# Nanobody replacements at a helical site on the CWC22 MI domain

A histidine projects from one helix of the target, the MI domain of the *Caenorhabditis elegans* pre-mRNA-splicing factor CWC22 homolog, near a stretch rich in arginine and leucine. The binder is a 125-residue nanobody (VHH). Every structure and outcome described here is computed, with no affinity measurement behind it.

Target sequence: AFRREVYLTMQSSLDYQEAAHKLLKMKIPDSMQNELCAMLVDCCAQQRTYERFYGMLIERFCRLRLEYQQYFEKLCQDTYSTIHRIDITKLRNLARLIAHLLSTDAIDWKILADMKM

Starting nanobody: EVQLVESGGGVVQPGRSLRLSCAASGFSISSYAMHWVRQAPGKGLEWIGNIFPNGDTEYNPSLKSLVTISRDDSTNTLYLQMNSLRAEDTAIYYCARNLVALPTGGNWDLYADYWGKGTLVTVSS

Co-folded model of the target and the binder:
Amino acid sequence: AFRREVYLTMQSSLDYQEAAHKLLKMKIPDSMQNELCAMLVDCCAQQRTYERFYGMLIERFCRLRLEYQQYFEKLCQDTYSTIHRIDITKLRNLARLIAHLLSTDAIDWKILADMKM
Amino acid sequence: EVQLVESGGGVVQPGRSLRLSCAASGFSISSYAMHWVRQAPGKGLEWIGNIFPNGDTEYNPSLKSLVTISRDDSTNTLYLQMNSLRAEDTAIYYCARNLVALPTGGNWDLYADYWGKGTLVTVSS
Repeated sequence: AFRREVYLTMQSSLDYQEAAHKLLKMKIPDSMQNELCAMLVDCCAQQRTYERFYGMLIERFCRLRLEYQQYFEKLCQDTYSTIHRIDITKLRNLARLIAHLLSTDAIDWKILADMKM
Repeated sequence: EVQLVESGGGVVQPGRSLRLSCAASGFSISSYAMHWVRQAPGKGLEWIGNIFPNGDTEYNPSLKSLVTISRDDSTNTLYLQMNSLRAEDTAIYYCARNLVALPTGGNWDLYADYWGKGTLVTVSS
């Protein structure tokens, strides 16, 4: 039910600003915030190609709350640690997402310490 | 308990400047996006702007040249500096935590998890 509600909310939205507005109005419990963040990344990865909608939406969430930024930073690090298990399409989308978040300073460059610079 | 308390409102002459304060308790102001919103008599809520946890600011384009948002992390206080005040700036001013603003047909659809009670600013000669 939760995953369906979030998915339908994003699909019914005209742009990332409307999606963010609707998602925050859902008053998602603290216990489900990491699940929300995981879903946003999953939706981005599962697209046929990288879509700016998800990059902009995730960037907005990172900026709103330090806790969201920390969740997305951990998800990026976890993705990198399993990079060899991810199919090429998802890998490409995730790489583009991470590049967007780093280039806009939505996540901290220090996460690259685990990624071997 | 999360609380937001605005202060610094009052009667001010046109052309003057005014700084509003919002004292926050129950959370660290540097961990959340913090916002200012106003409501003029007989009008809807109007988003003014915000400051993000990293210190960057974002403003309503129609107000950008007239306002500055800042914060003092050591006193856990949010500020709104307003310059060149006009009669149309008369409003109740609210601070809010973690607000999302969506412009809709000349109005704003706003959601925030916590709001202050507001402070009245009257611009009158």

Numbering is sequential along each chain and follows no antibody scheme. In the starting model, CDR1 hydrogen bonds to the backbone of target L64 and L66, CDR2 forms salt bridges with target R60 and R63, and CDR3 covers the helix bearing the histidine, H21. Each mutant is made from, and compared with, the best design so far, called the template.

## 1. A33S

The CDR1 replacement A33S leaves the ranking about the same. Like alanine, serine rests against target L64 and shares a backbone hydrogen bond with it, so the hydroxyl adds no evident interaction. Binder L102 loses contact with target H21. The template is retained.

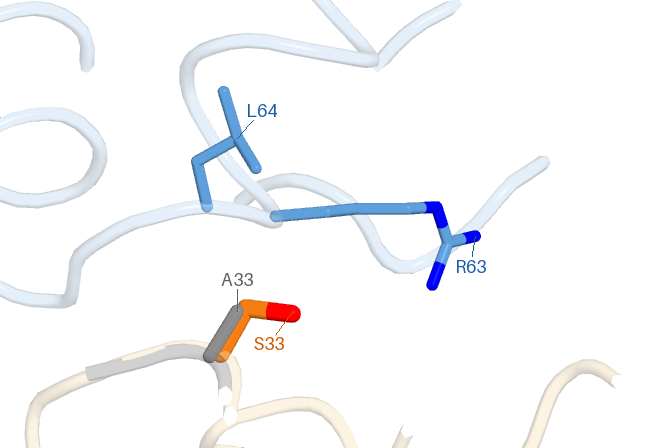
A33S near target R63 and L64, with the old side chain in gray, the new one in orange and target residues in blue. Only one of the repeated predictions is pictured each time, with dashes for its possible hydrogen bonds; the text counts only contacts that most of the models share.

## 2. E58Q + N98M

E58Q + N98M ranks far lower and is discarded. In the template, binder E58 forms a salt bridge with target R60, and binder N98 lies against target R65. The mutant cannot be placed reliably on the target. Loss of the negative charge is a plausible cause, but the replacements are not separated.

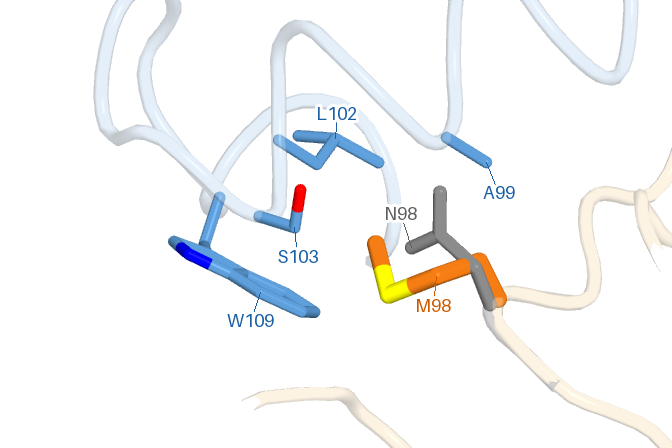
N98M, with the old binder laid onto the new pose, near target A99, L102, S103 and W109.

## 3. V100N

V100N, in CDR3, is computed to be slightly favorable. Asparagine preserves valine's packing against target H21 and L24 and adds a hydrogen bond to H21, which may explain the small gain in this setting. Binder D109 now bonds to H21 through a side-chain interaction in place of a backbone one. This mutant becomes the template.

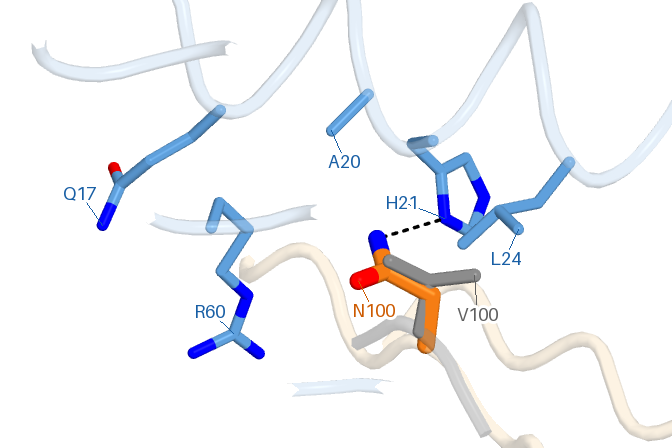
V100N among target Q17, A20, H21, L24 and R60.

## 4. A33Y

With A33Y, the design ranks far lower. The template's alanine sits against target L64, held there by a backbone hydrogen bond, whereas the mutant has no dependable binding geometry. Since serine is tolerated, the likely problem is an aromatic ring too large for this close approach. Alanine stays.

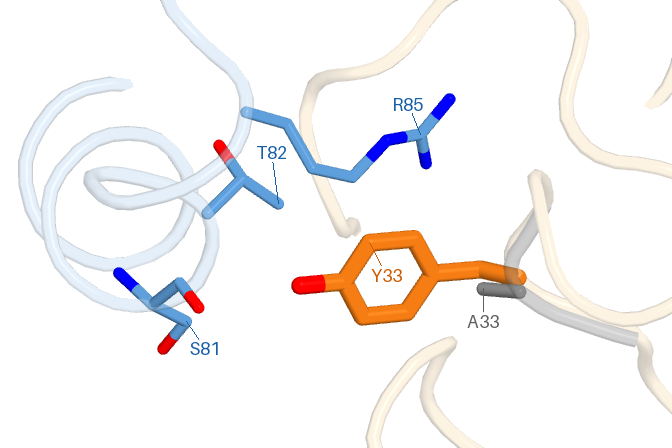
A33Y, with the old binder laid onto the new pose, near target S81, T82 and R85.

## 5. S31K + L102V

S31K + L102V is roughly neutral. In CDR1, lysine keeps the backbone bond to target L66 and adds packing against it. In CDR3, the shorter valine only grazes target Q17, where leucine reaches Q17, E18 and H21.

Binder Y32 and N100 gain hydrogen bonds to target R65 and R60, respectively. Meanwhile, binder F52 and Y111 lose their packing against target R60 and K27, and binder D109 loses its salt bridge to target K25. Gains and losses may cancel, and the template is unchanged.

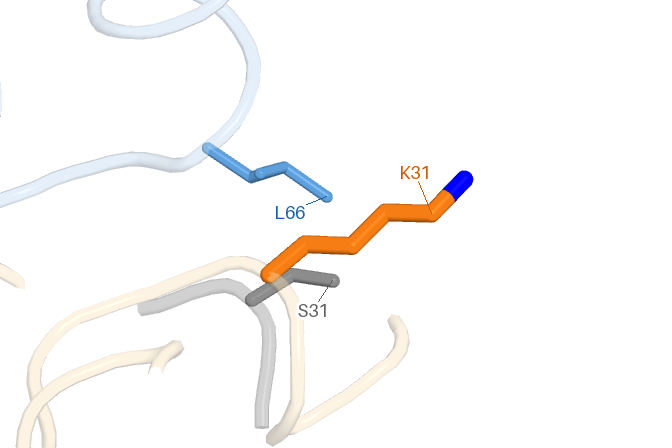
S31K beside target L66.

## 6. P53I + T104S

P53I + T104S ranks far higher. In CDR2, proline contacts target L64 and R65. Isoleucine instead lies against R63, R65, L66 and Q69 and forms a backbone hydrogen bond with R63. Binder S31 also gains packing against target L66.

Unlike proline, isoleucine has a backbone NH to donate, and its branched side chain offers more nonpolar surface. Binder position 104 has no persistent target contact before or after, so P53I is the likelier contributor, although it is not tested alone. Both replacements enter the template.

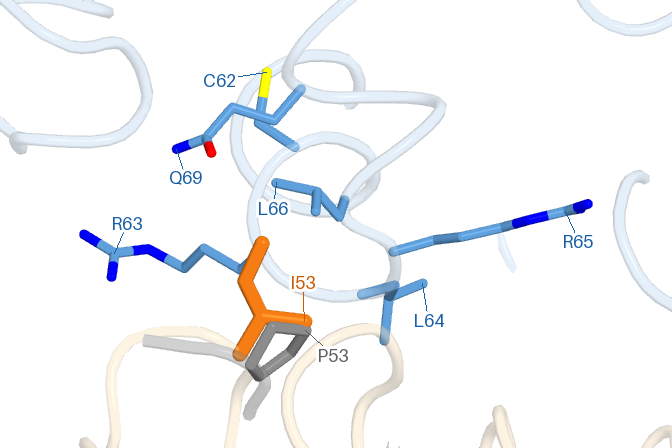
P53I with target C62, R63, L64, R65, L66 and Q69.

## 7. S31K + D56R + N100V

The combination S31K + D56R + N100V is computed to be unfavorable. In CDR2, D56R exchanges a salt bridge with target R63 for a nearby like charge. Valine still contacts target H21 and L24 but lacks asparagine's hydrogen bond, while lysine reproduces serine's contacts with target L66. Binder L102 leaves target Q17, and binder D109 reverts to a backbone bond with H21. Repulsion is a reasonable explanation, though not an isolated one, and the mutant is dropped.

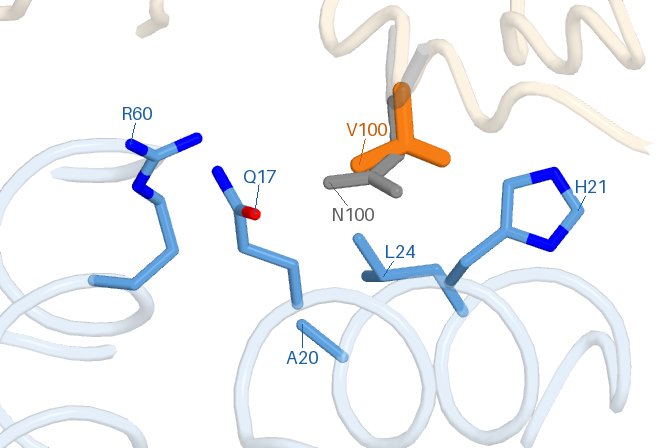
N100V among target Q17, A20, H21, L24 and R60.

## 8. S31K + A33S + A101P

S31K + A33S + A101P ranks higher and is carried forward. The CDR1 contacts with target L64 and L66 persist, and binder position 101 shifts from brushing target H21 to brushing R60. Its neighbor N100 gives up its packing against target H21 and L24, trades its side-chain bond to H21 for a backbone one, and gains hydrogen bonds to R60 and the Q17 backbone. Proline may reshape CDR3 by restricting the backbone, but the improvement belongs to the set.

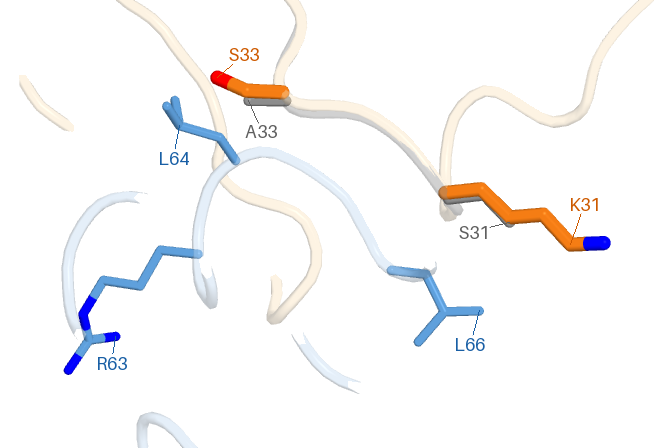
S31K and A33S near target R63, L64 and L66.

## 9. E58D + L110K

E58D + L110K is computed to be strongly unfavorable. Aspartate keeps the charge but loses the salt bridge to target R60, probably because it is a methylene shorter. Binder position 110 only skims target H21 as either residue.

Binder F52 also loses R60. Binder N100 exchanges its backbone-mediated bonds with target Q17 and H21 for packing against L24 and R60, and binder P103 meets Q17. Disruption around R60 may account for the decline, though the added lysine could contribute. The template stands.

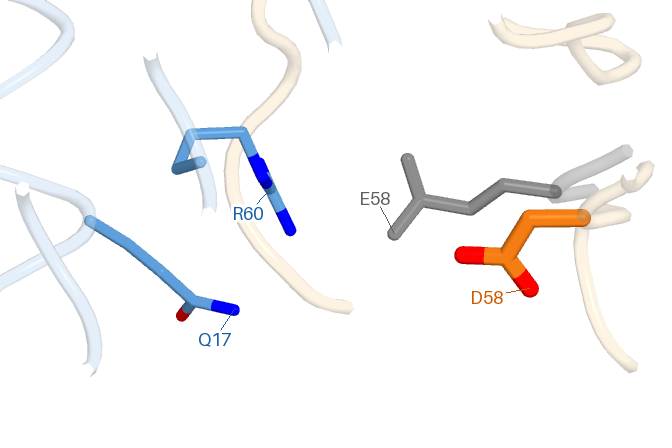
E58D near target Q17 and R60.

## 10. N100V

On its own, N100V ranks higher and gives the new template. Asparagine's hydrogen bonds to target Q17 and R60 disappear, but valine keeps the backbone bond to H21 and nestles among A20, H21, L24 and L64. This reverses the slight preference seen in mutant 3. The intervening replacements may have positioned CDR3 so that valine fills this largely nonpolar patch more completely than it does in the starting design.

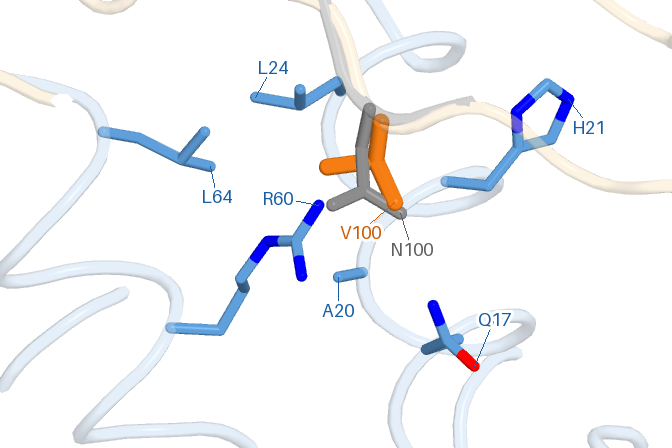
N100V among target Q17, A20, H21, L24, R60 and L64.

## 11. I53Y + L102H

The I53Y + L102H mutant ranks far lower. Tyrosine touches the same target residues as isoleucine and adds a hydrogen bond to Q69, but the backbone bond with R63 is lost. Histidine retains leucine's contacts with target E18 and H21. Binder V100 loses its hold on H21, while binder N98 gains contact with target R65. The bulky tyrosine may displace the CDR2 backbone, although histidine could also disturb CDR3. Neither is kept.

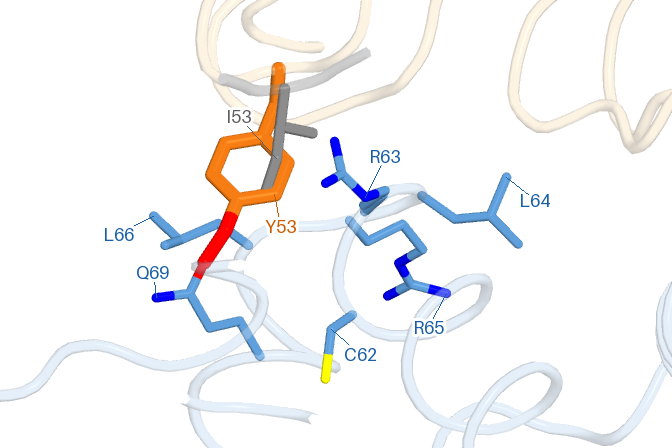
I53Y with target C62, R63, L64, R65, L66 and Q69.

## 12. D109H

In CDR3, D109H is computed to be highly unfavorable. Aspartate both packs against target H21 and hydrogen bonds to it, whereas histidine scarcely reaches it. Binder Y111 gains contact with H21 and loses target K27. A compact carboxylate appears to suit the target's imidazole better than another ring does, and the template keeps D109.

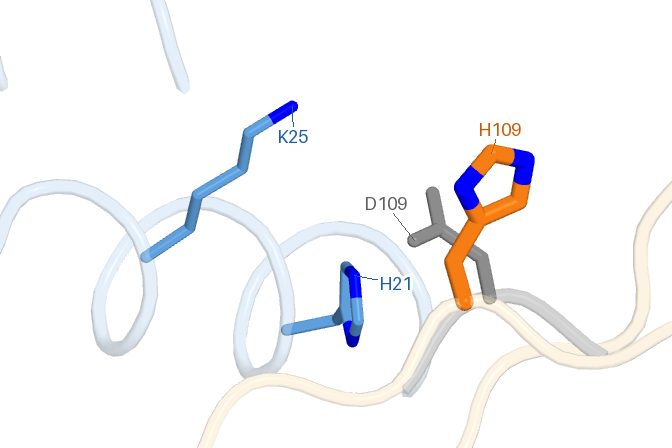
D109H near target H21 and K25.

## 13. K31S

The reversion K31S makes little difference to the ranking. Both residues contact target L66 and bond to its backbone, although binder V100 loses its packing against target L24. The lysine side chain thus seems dispensable, but it remains in the template.

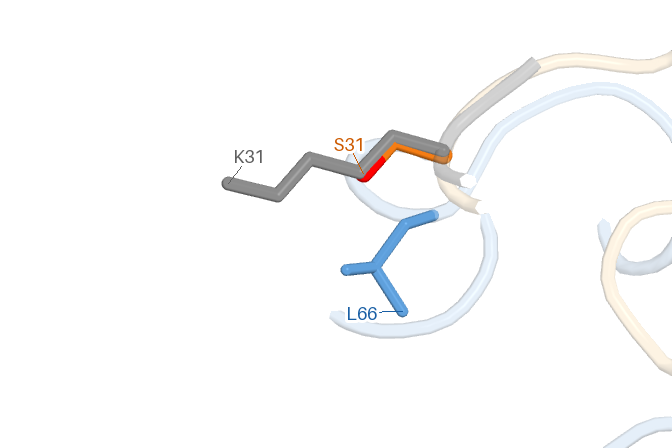
K31S beside target L66.

## 14. I53D

I53D ranks far lower and is rejected. Isoleucine's backbone bond to target R63 and its packing against R63, R65, L66 and Q69 give way to an uncertain placement of the binder. Despite the nearby arginines, this position seems to need nonpolar surface, and burying a carboxylate would be costly.

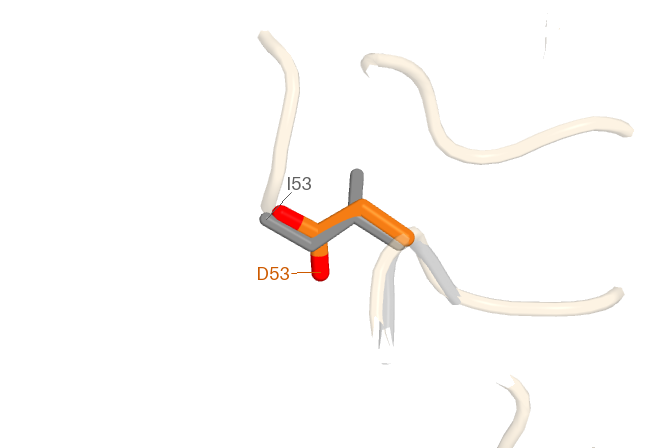
I53D, with the old binder laid onto the new pose and no target residue close enough to be drawn.

## 15. D109S

D109S is computed to be strongly unfavorable. Serine still hydrogen bonds to target H21 but no longer packs against it. Binder V100 loses target A20, while binder N98 and L102 gain contacts with target R65 and Q17, respectively. Together with D109H, this suggests that aspartate's shape or charge matters beyond the hydrogen bond, though the contacts do not fully explain so large a drop. The template is retained.

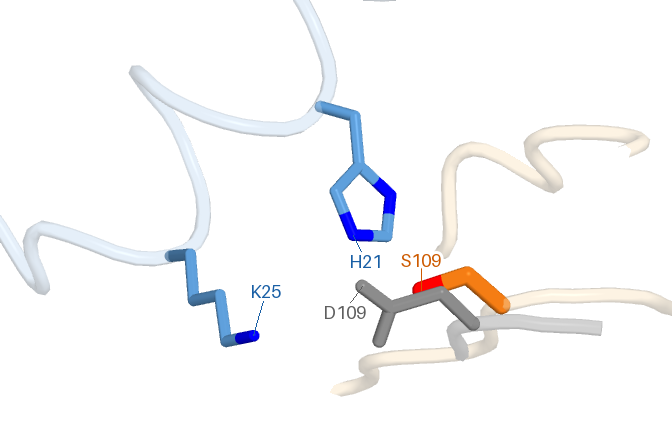
D109S near target H21 and K25.

## Final design and preferences of the site

The best design is mutant 10, which ranks far higher than the start and has a confidently predicted interface. It carries S31K + A33S + P53I + A101P + T104S.

Final nanobody: EVQLVESGGGVVQPGRSLRLSCAASGFSISKYSMHWVRQAPGKGLEWIGNIFINGDTEYNPSLKSLVTISRDDSTNTLYLQMNSLRAEDTAIYYCARNLVPLPSGGNWDLYADYWGKGTLVTVSS

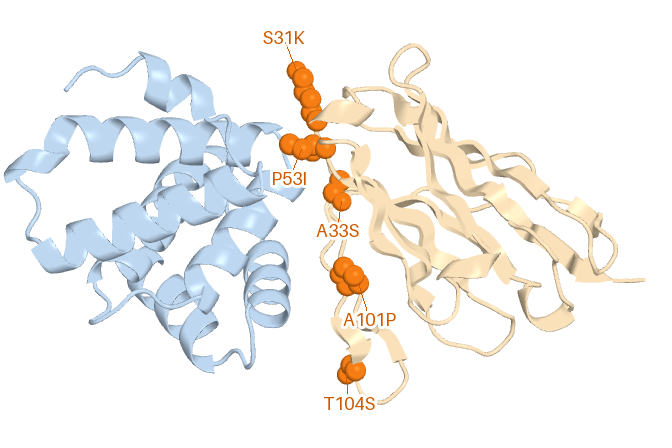
The final complex, with the target in pale blue, the binder in pale orange and side chains that differ from the start as orange spheres.

The predictions favor a binder whose backbone at positions 31, 33 and 53 pairs with that of target L66, L64 and R63, respectively. Position 31 accepts serine or lysine, and position 33 suits a small side chain. At 53, the best designs carry isoleucine, which combines a free backbone NH with aliphatic packing. Binder D56 and E58 complement target R63 and R60, with glutamate's reach apparently useful, while binder Y32 and F52 lie against the site's arginines.

Around target H21, the predictions favor aspartate at binder position 109 and, in the final loop context, valine at 100, with binder L102 and Y111 covering the helix on either side. They disfavor tyrosine at 33, aspartate at 53, and histidine or serine at 109. On the less direct evidence of combined replacements, they also argue against tyrosine at 53, a positive charge at 56, and shortening or neutralizing the acid at 58.